The target is a tail tube protein, possibly a single domain of it: MALAGLENTTGTKIYVALGEPATYTAAALATLGGFEQVIGVVTFGEWGDQETDVSEPLLAEGRVIHTTGTADGGTVAISIQTRDTDAGSDIIKAAGGTNEAVTIMKVYASGDGEVATGVFMSARFRDASGNSVRGYSTSAMLNTGVTELSAADVTTALA

The starting design is a 63-residue minibinder: SLSEFEILEAAQRAFFASEENRREFREYRRVVREAGHPTEEARRLIERLMERLAEEYERLRRQ

The site is a sheet of target strands and its bordering loops. The binder's first helix lies across the target's Thr43, Thr75, Ala77 and Ser139. Its second reaches the loops around Gly74 and Asn143, and its third covers Val119, Met121 and Met141.

Every structure and effect here is computed, by comparing predicted interfaces, and none is measured. We compare each mutant with the parent sequence, meaning the best design up to that point.

## Position 5

Per the model, mutating phenylalanine 5 to methionine probably lowers affinity for the target. The parent's ring lies over the target's Thr43, Gly45, Ala77 and Ser79, whereas the mutant cannot be placed reliably. These small residues leave a shallow surface, which plausibly suits a flat ring better than a flexible chain. We keep phenylalanine.

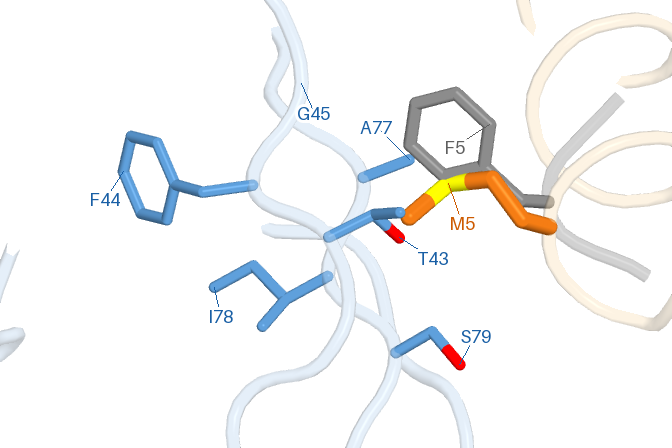
Phenylalanine 5 to methionine near target Thr43, Gly45, Ala77 and Ser79, with the old side chain gray, the new one orange and the target's residues blue. Each close-up shows one of several predicted models, with close polar atoms joined by dashes; the discussion ignores those that don't recur across predictions.

## Position 15

Should the binder carry phenylalanine 15 to asparagine, its predicted affinity will fall. This first-helix ring rests against the target's Met141, and without it the binding arrangement becomes uncertain. A short, polar amide is presumably poor cover for an oily methionine, so Phe15 stays.

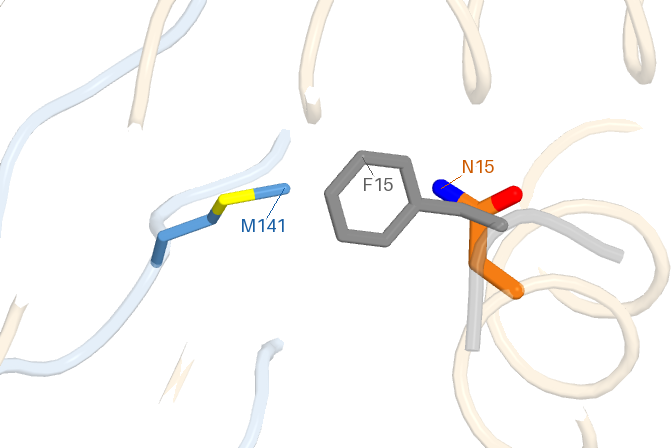
Phenylalanine 15 to asparagine beside target Met141.

## Position 9

With glutamate 9 to arginine, the modelled association seems to deteriorate. The glutamate, also in the first helix, only grazes the target's Ala77, yet the mutant has no dependable placement. The contacts do not explain this cost, and we leave the charge reversal behind.

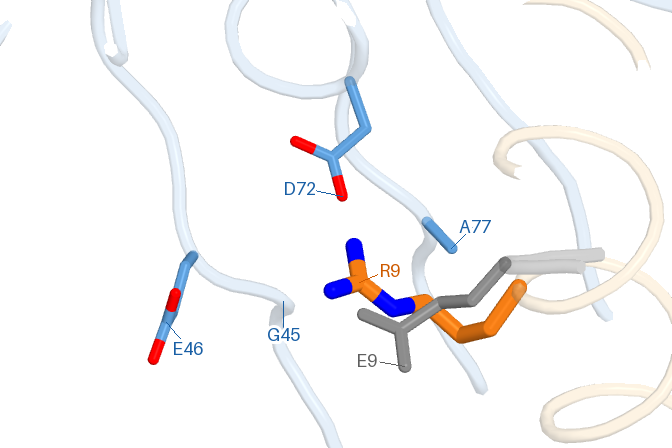
Glutamate 9 to arginine near target Gly45, Glu46, Asp72 and Ala77.

## Position 12

For the glutamine 12 to methionine mutant, computed affinity declines. From the first helix, the glutamine hydrogen-bonds to the target's Thr75 and Ser139 and to the backbone of Ala77. The mutant's position on the target is unresolved. Methionine is similar in size but lacks the amide, which suggests that filling the space is not enough. Gln12 remains.

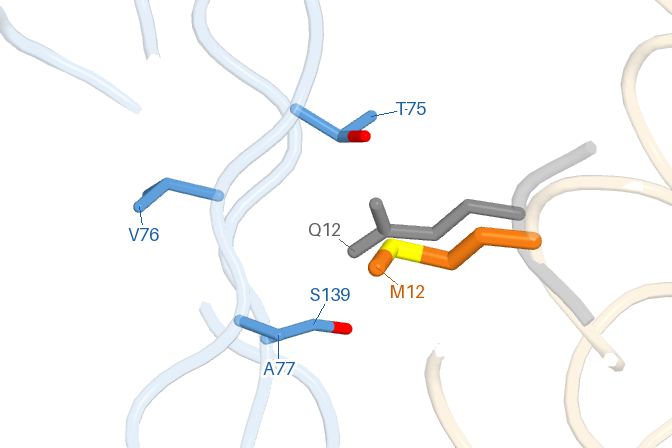
Glutamine 12 to methionine among target Thr75, Val76, Ala77 and Ser139.

## Positions 4, 25, 37 and 50

In the event of glutamate 4 to aspartate, phenylalanine 25 to tyrosine, histidine 37 to tyrosine and methionine 50 to leucine, predicted affinity will probably increase. In the second helix, Tyr25 keeps the ring's contacts with the target's Gly74 and Met141 and adds hydrogen bonds to the backbone of Gly74 and Leu142.

Asp4 still touches the target's Arg126 and Ser137, but without the former salt bridge and hydrogen bond. In the third helix, Leu50 keeps target Met141 and exchanges Phe120 and Met121 for Val119. Neither residue at loop position 37 makes a lasting contact. The hydroxyl of Tyr25 is an appealing explanation, but we cannot divide the credit. All four mutations enter the parent sequence.

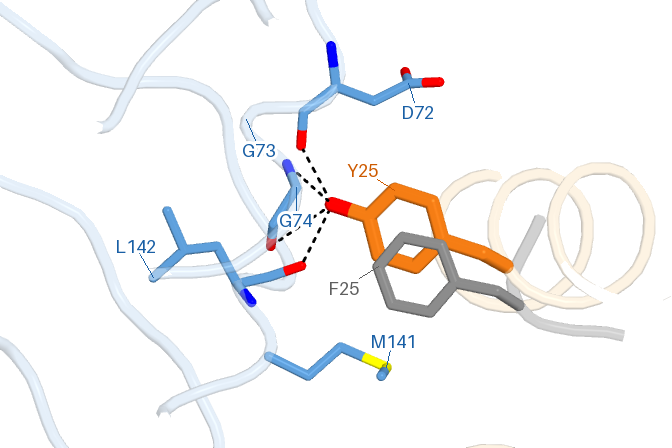
Phenylalanine 25 to tyrosine near target Asp72, Gly74, Met141 and Leu142.

## Position 43

With the parent sequence as the baseline, arginine 43 to glutamine sharply lowers predicted affinity. In this parent, the third-helix arginine forms a salt bridge with the target's Glu100. Glutamine is shorter and neutral, and the model no longer settles on a complex. Losing the charge pair is a likely cause, and we retain arginine.

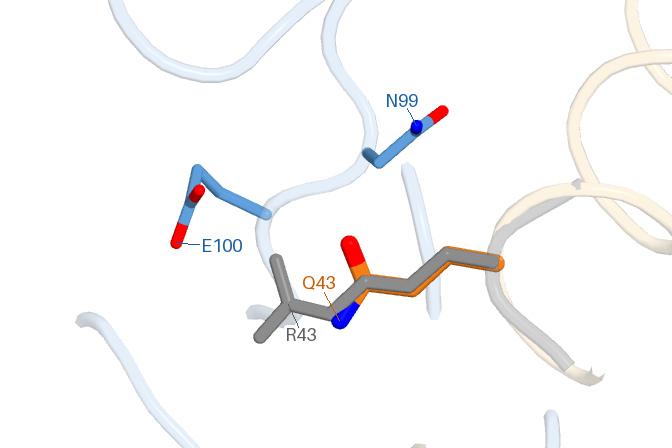
Arginine 43 to glutamine, laid onto the parent's pose, near target Asn99 and Glu100.

## Position 54

Per the model, alanine 54 to aspartate probably weakens binding. The third-helix alanine only brushes the target's Met121 and Arg124, while aspartate gains a salt bridge to Arg124. So a new bond need not be a net gain. Stripping water from a carboxylate beside a methionine may cost more than the bridge returns. We keep alanine.

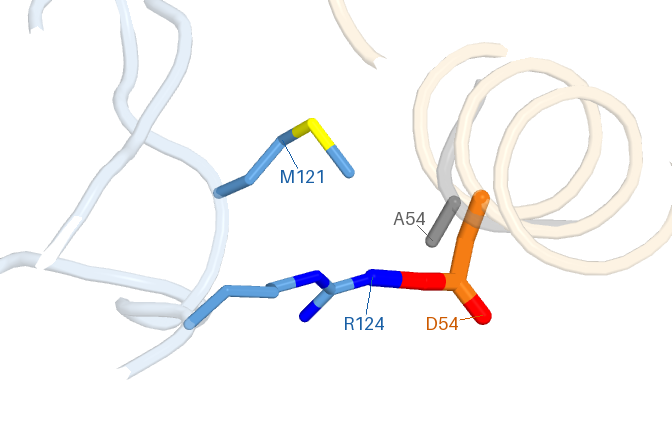
Alanine 54 to aspartate beside target Met121 and Arg124.

## Positions 5, 8, 26 and 53

Should the binder carry phenylalanine 5 to leucine, leucine 8 to valine, arginine 26 to glutamate and leucine 53 to histidine, its expected affinity will fall steeply. In the parent, Phe5 covers its strand patch, and Leu8 meets the target's Ala77, Met121, Ser137 and Thr138. Arg26 hydrogen-bonds to target Thr70, and Leu53 lightly touches Met121, Ser139 and Met141.

No trustworthy complex emerges for the mutant. Smaller side chains at 5 and 8 could loosen the first helix's fit, but any of the four might be responsible, and none is kept.

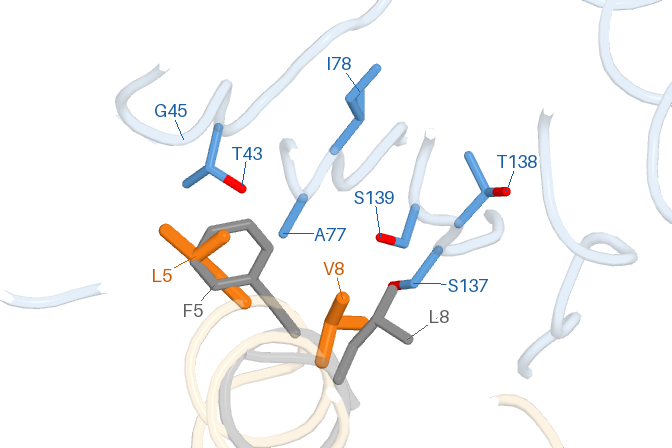
Leucine 8 to valine and phenylalanine 5 to leucine near target Thr43, Gly45, Ala77 and Ser137.

## Position 12 again

With glutamine 12 to glutamate, the predicted association seems to deteriorate. Glutamate preserves the hydrogen bonds to the target's Thr75 and Ser139 but loses the one to the Ala77 backbone. An amide can both donate and accept hydrogen bonds, while a carboxylate only accepts. Since methionine also lacks a donor, that ability may be what this spot needs. We stay with glutamine.

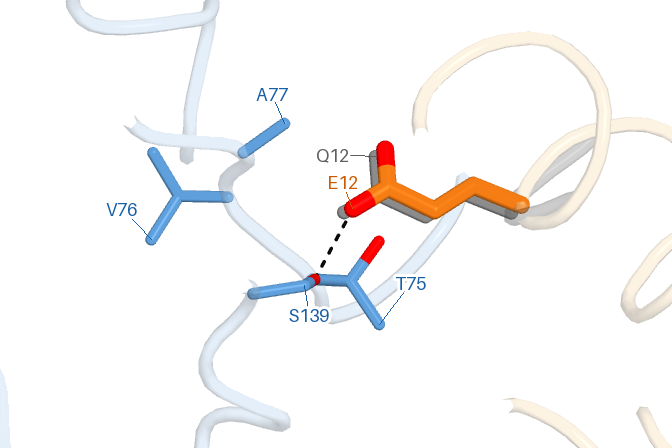
Glutamine 12 to glutamate among target Thr75, Val76, Ala77 and Ser139.

## Position 26

For the arginine 26 to lysine mutant, modelled affinity holds about steady. This second-helix residue trades a hydrogen bond to the target's Thr70 for a salt bridge with Asp72, and binder Leu50 picks up target Met121. Either long, positive side chain appears able to find a partner here. The parent sequence stands.

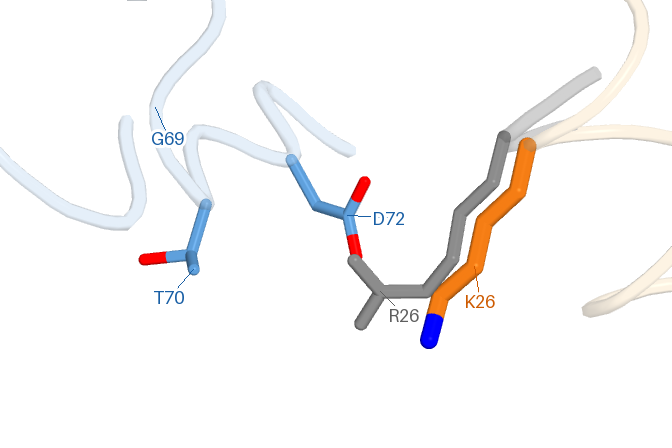
Arginine 26 to lysine near target Gly69, Thr70 and Asp72.

## Position 47

In the event of glutamate 47 to leucine, computed affinity will probably increase. The third-helix glutamate hardly reaches the target's Asn99, whereas leucine settles against Thr98. A nonpolar side chain may fit the threonine's methyl group better than a charge does.

Elsewhere, binder Tyr37 now touches target Ala101 and hydrogen-bonds to the Asn99 backbone. Binder Gln12 gains packing against Ala77, while Tyr25 lets go of Met141. Some of the benefit may therefore be indirect. Leu47 joins the parent sequence.

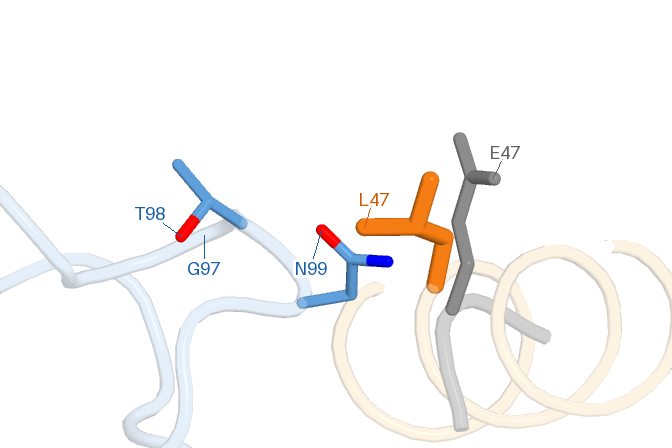
Glutamate 47 to leucine beside target Gly97, Thr98 and Asn99.

## Positions 12, 16, 25 and 57

Against the parent sequence, the combination of glutamine 12 to serine, phenylalanine 16 to tyrosine, tyrosine 25 to threonine and tyrosine 57 to tryptophan greatly lowers predicted affinity. Ser12 retains only the hydrogen bond to target Thr75, and Thr25 loses its hold on the target, backbone bonds included. Tyr16 adds target Asp72 to its Thr75 contact, and Trp57 rests on Arg124 as before.

The binder's Leu8 also loses target Ser139, and its Glu58 loses the salt bridge to Arg124. The shortened side chains at 12 and 25 are the natural suspects, though neither is isolated. We discard the set.

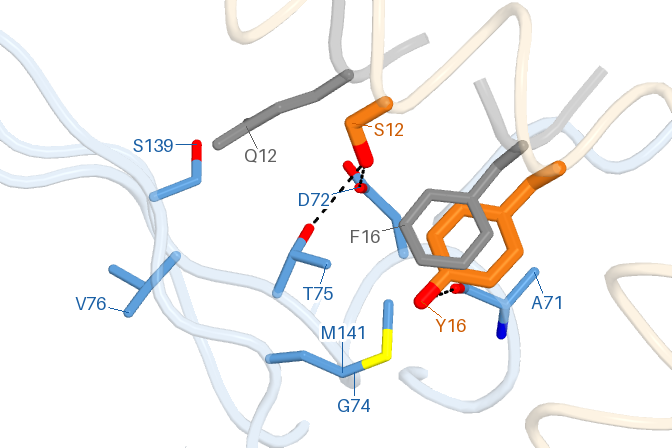
Phenylalanine 16 to tyrosine and glutamine 12 to serine near target Asp72, Thr75 and Ser139.

## Position 54 again

Per the model, alanine 54 to aspartate in the current parent probably lowers affinity by a wide margin. The salt bridge to target Arg124 forms again. Meanwhile, binder Phe5 exchanges target Gly45 for Ile78, and Gln12 loses packing against Ala77, hinting at a shift in the first helix. In both backgrounds the bridge fails to pay for the change, and Ala54 stays.

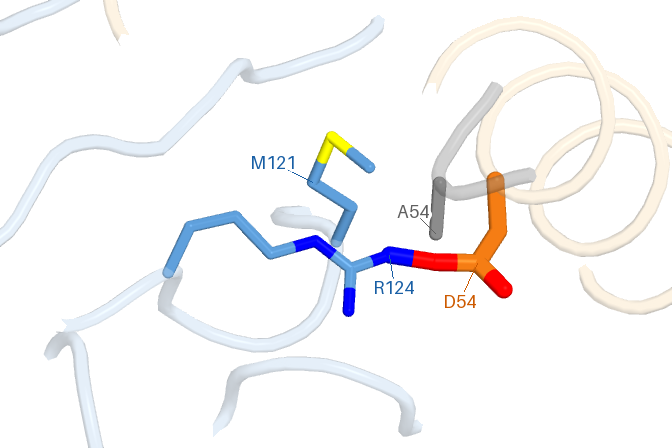
Alanine 54 to aspartate next to target Met121 and Arg124.

## Position 38

Should the binder carry proline 38 to aspartate, its predicted affinity will rise. Both residues merely skim the target's Asn99, so the direct contact explains little. The difference appears at the binder's neighboring Tyr37, which now touches and hydrogen-bonds to target Glu20. It also bonds to Asn99 through its own backbone, replacing the bond to that residue's backbone. Removing proline's constraint may let the binder loop reposition the tyrosine. We carry Asp38 forward.

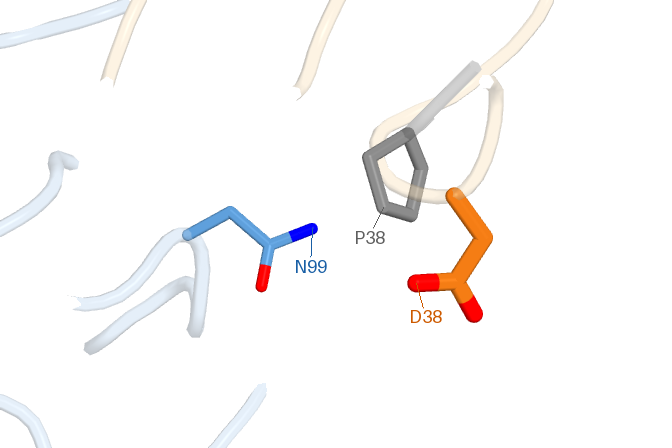
Proline 38 to aspartate near target Asn99.

## Position 47 again

With leucine 47 to arginine, the computed association seems to deteriorate. Arginine finds no stable partner in place of the target's Thr98. Binder Leu50 also loses target Gly97 and Val119, and Gln12 loses packing against Ala77. Leucine now outperforms side chains of both charges, suggesting that nonpolar contact matters here. It stays.

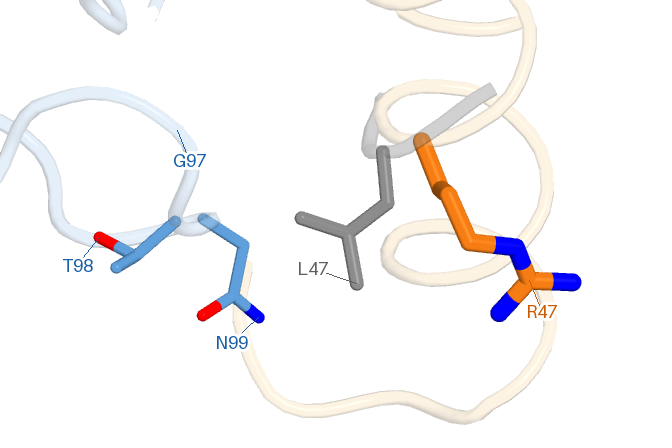
Leucine 47 to arginine beside target Gly97, Thr98 and Asn99.

## Position 29

For the arginine 29 to lysine mutant, predicted affinity is roughly unchanged. From the second helix, arginine hydrogen-bonds to the backbone of target Ala71 and Asn143. Lysine bonds to the Asp72 backbone instead and still touches Asn143, while binder Tyr37 loses its backbone bond to Asn99. These target loops seem to accommodate either donor, and we keep the parent sequence.

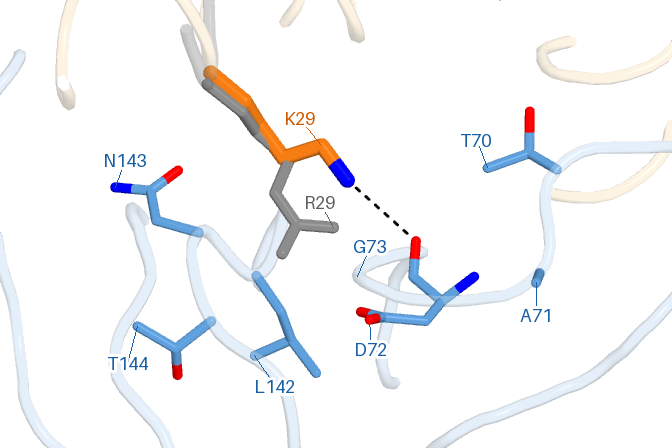
Arginine 29 to lysine near target Ala71, Asp72 and Asn143.

## Positions 16, 25, 38 and 46

In the event of phenylalanine 16 to arginine, tyrosine 25 to isoleucine, aspartate 38 to threonine and isoleucine 46 to lysine, modelled affinity will probably decrease substantially. The parent's Phe16 lies on target Gly74 and Thr75, and Tyr25 makes its backbone bonds. Asp38 makes only glancing contact, while Ile46 meets target Asn99, Val119 and Met141.

The mutant cannot be positioned with any certainty. Charges replacing nonpolar contacts and the loss of the tyrosine are plausible causes that we cannot separate. None of these mutations is adopted.

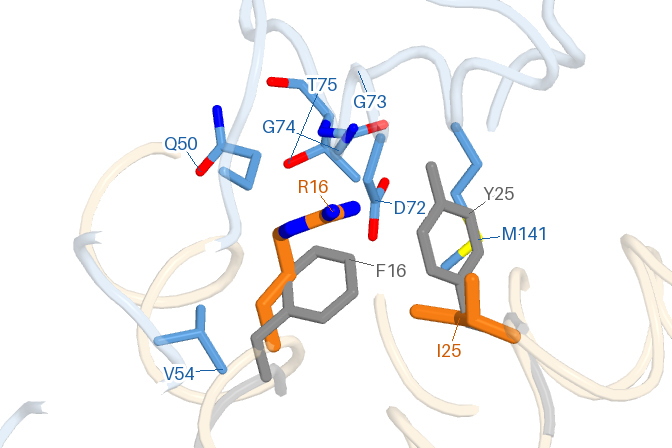
Phenylalanine 16 to arginine and tyrosine 25 to isoleucine, laid onto the parent's pose, near target Asp72, Gly74, Thr75 and Met141.

## Positions 5, 16, 49 and 53

Taking the parent sequence as the baseline, the combination of phenylalanine 5 to leucine, phenylalanine 16 to tyrosine, leucine 49 to phenylalanine and leucine 53 to alanine markedly lowers expected affinity. In the parent, both phenylalanines lie against the target's strands, while both leucines contact its Met141, and Leu53 also reaches Met121. The mutant gives no reliable complex. Every mutant lacking Phe5 has fared worse, but disturbed packing around Met141 could matter too. The parent sequence is retained.

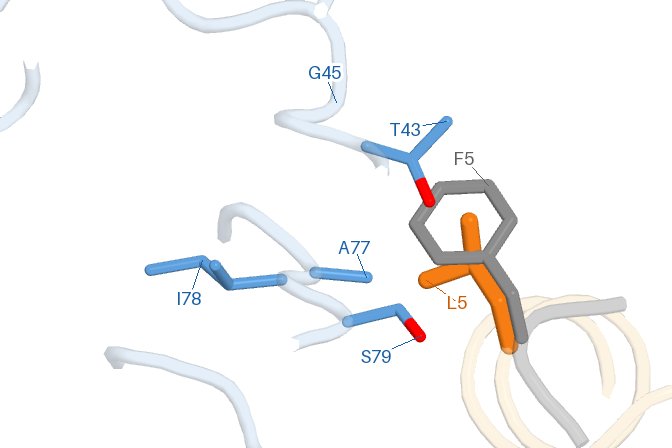
Phenylalanine 5 to leucine near target Thr43, Gly45, Ala77, Ile78 and Ser79.

## The resulting design

The best design overall is this one: SLSDFEILEAAQRAFFASEENRREYREYRRVVREAGYDTEEARRLILRLLERLAEEYERLRRQ

It carries Asp4, Tyr25, Tyr37, Asp38, Leu47 and Leu50. It is predicted to bind far better than the starting design, and its interface is modelled with confidence.

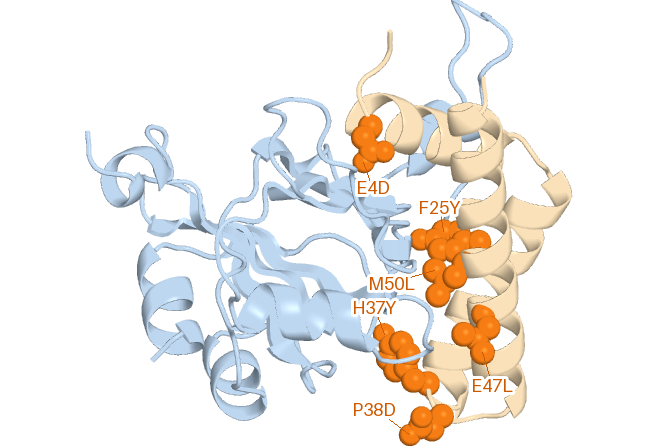
The final complex, with the target pale blue, the binder pale orange and side chains that differ from the start shown as orange spheres.

## What this target wants

The predictions favor a nonpolar center. The binder's Phe15, Ile46, Leu49, Leu50 and Leu53 surround the target's Met141, with Leu8 and Phe16 alongside. Binder position 5 favors an aromatic ring over target Gly45 and Ala77, and position 47 favors leucine against Thr98.

The preferred polar contacts are specific. Binder position 12 favors glutamine, which bonds to target Thr75, Ser139 and the Ala77 backbone. Arginine is favored at 43, near the target's Asn99 and Glu100, and aspartate over proline at 38. Tyrosines at 25 and 37 hydrogen-bond to target loops, although neither is tested alone. At the edge, binder Asp4 and Glu58 pair with target Arg126 and Arg124, while binder positions 26 and 29 tolerate arginine or lysine.

The predictions argue against removing the binder's rings at 5 and 15, replacing its amide at 12, or putting arginine at 9 or either charge at 47. They also favor alanine over aspartate at 54, even though aspartate offers a salt bridge.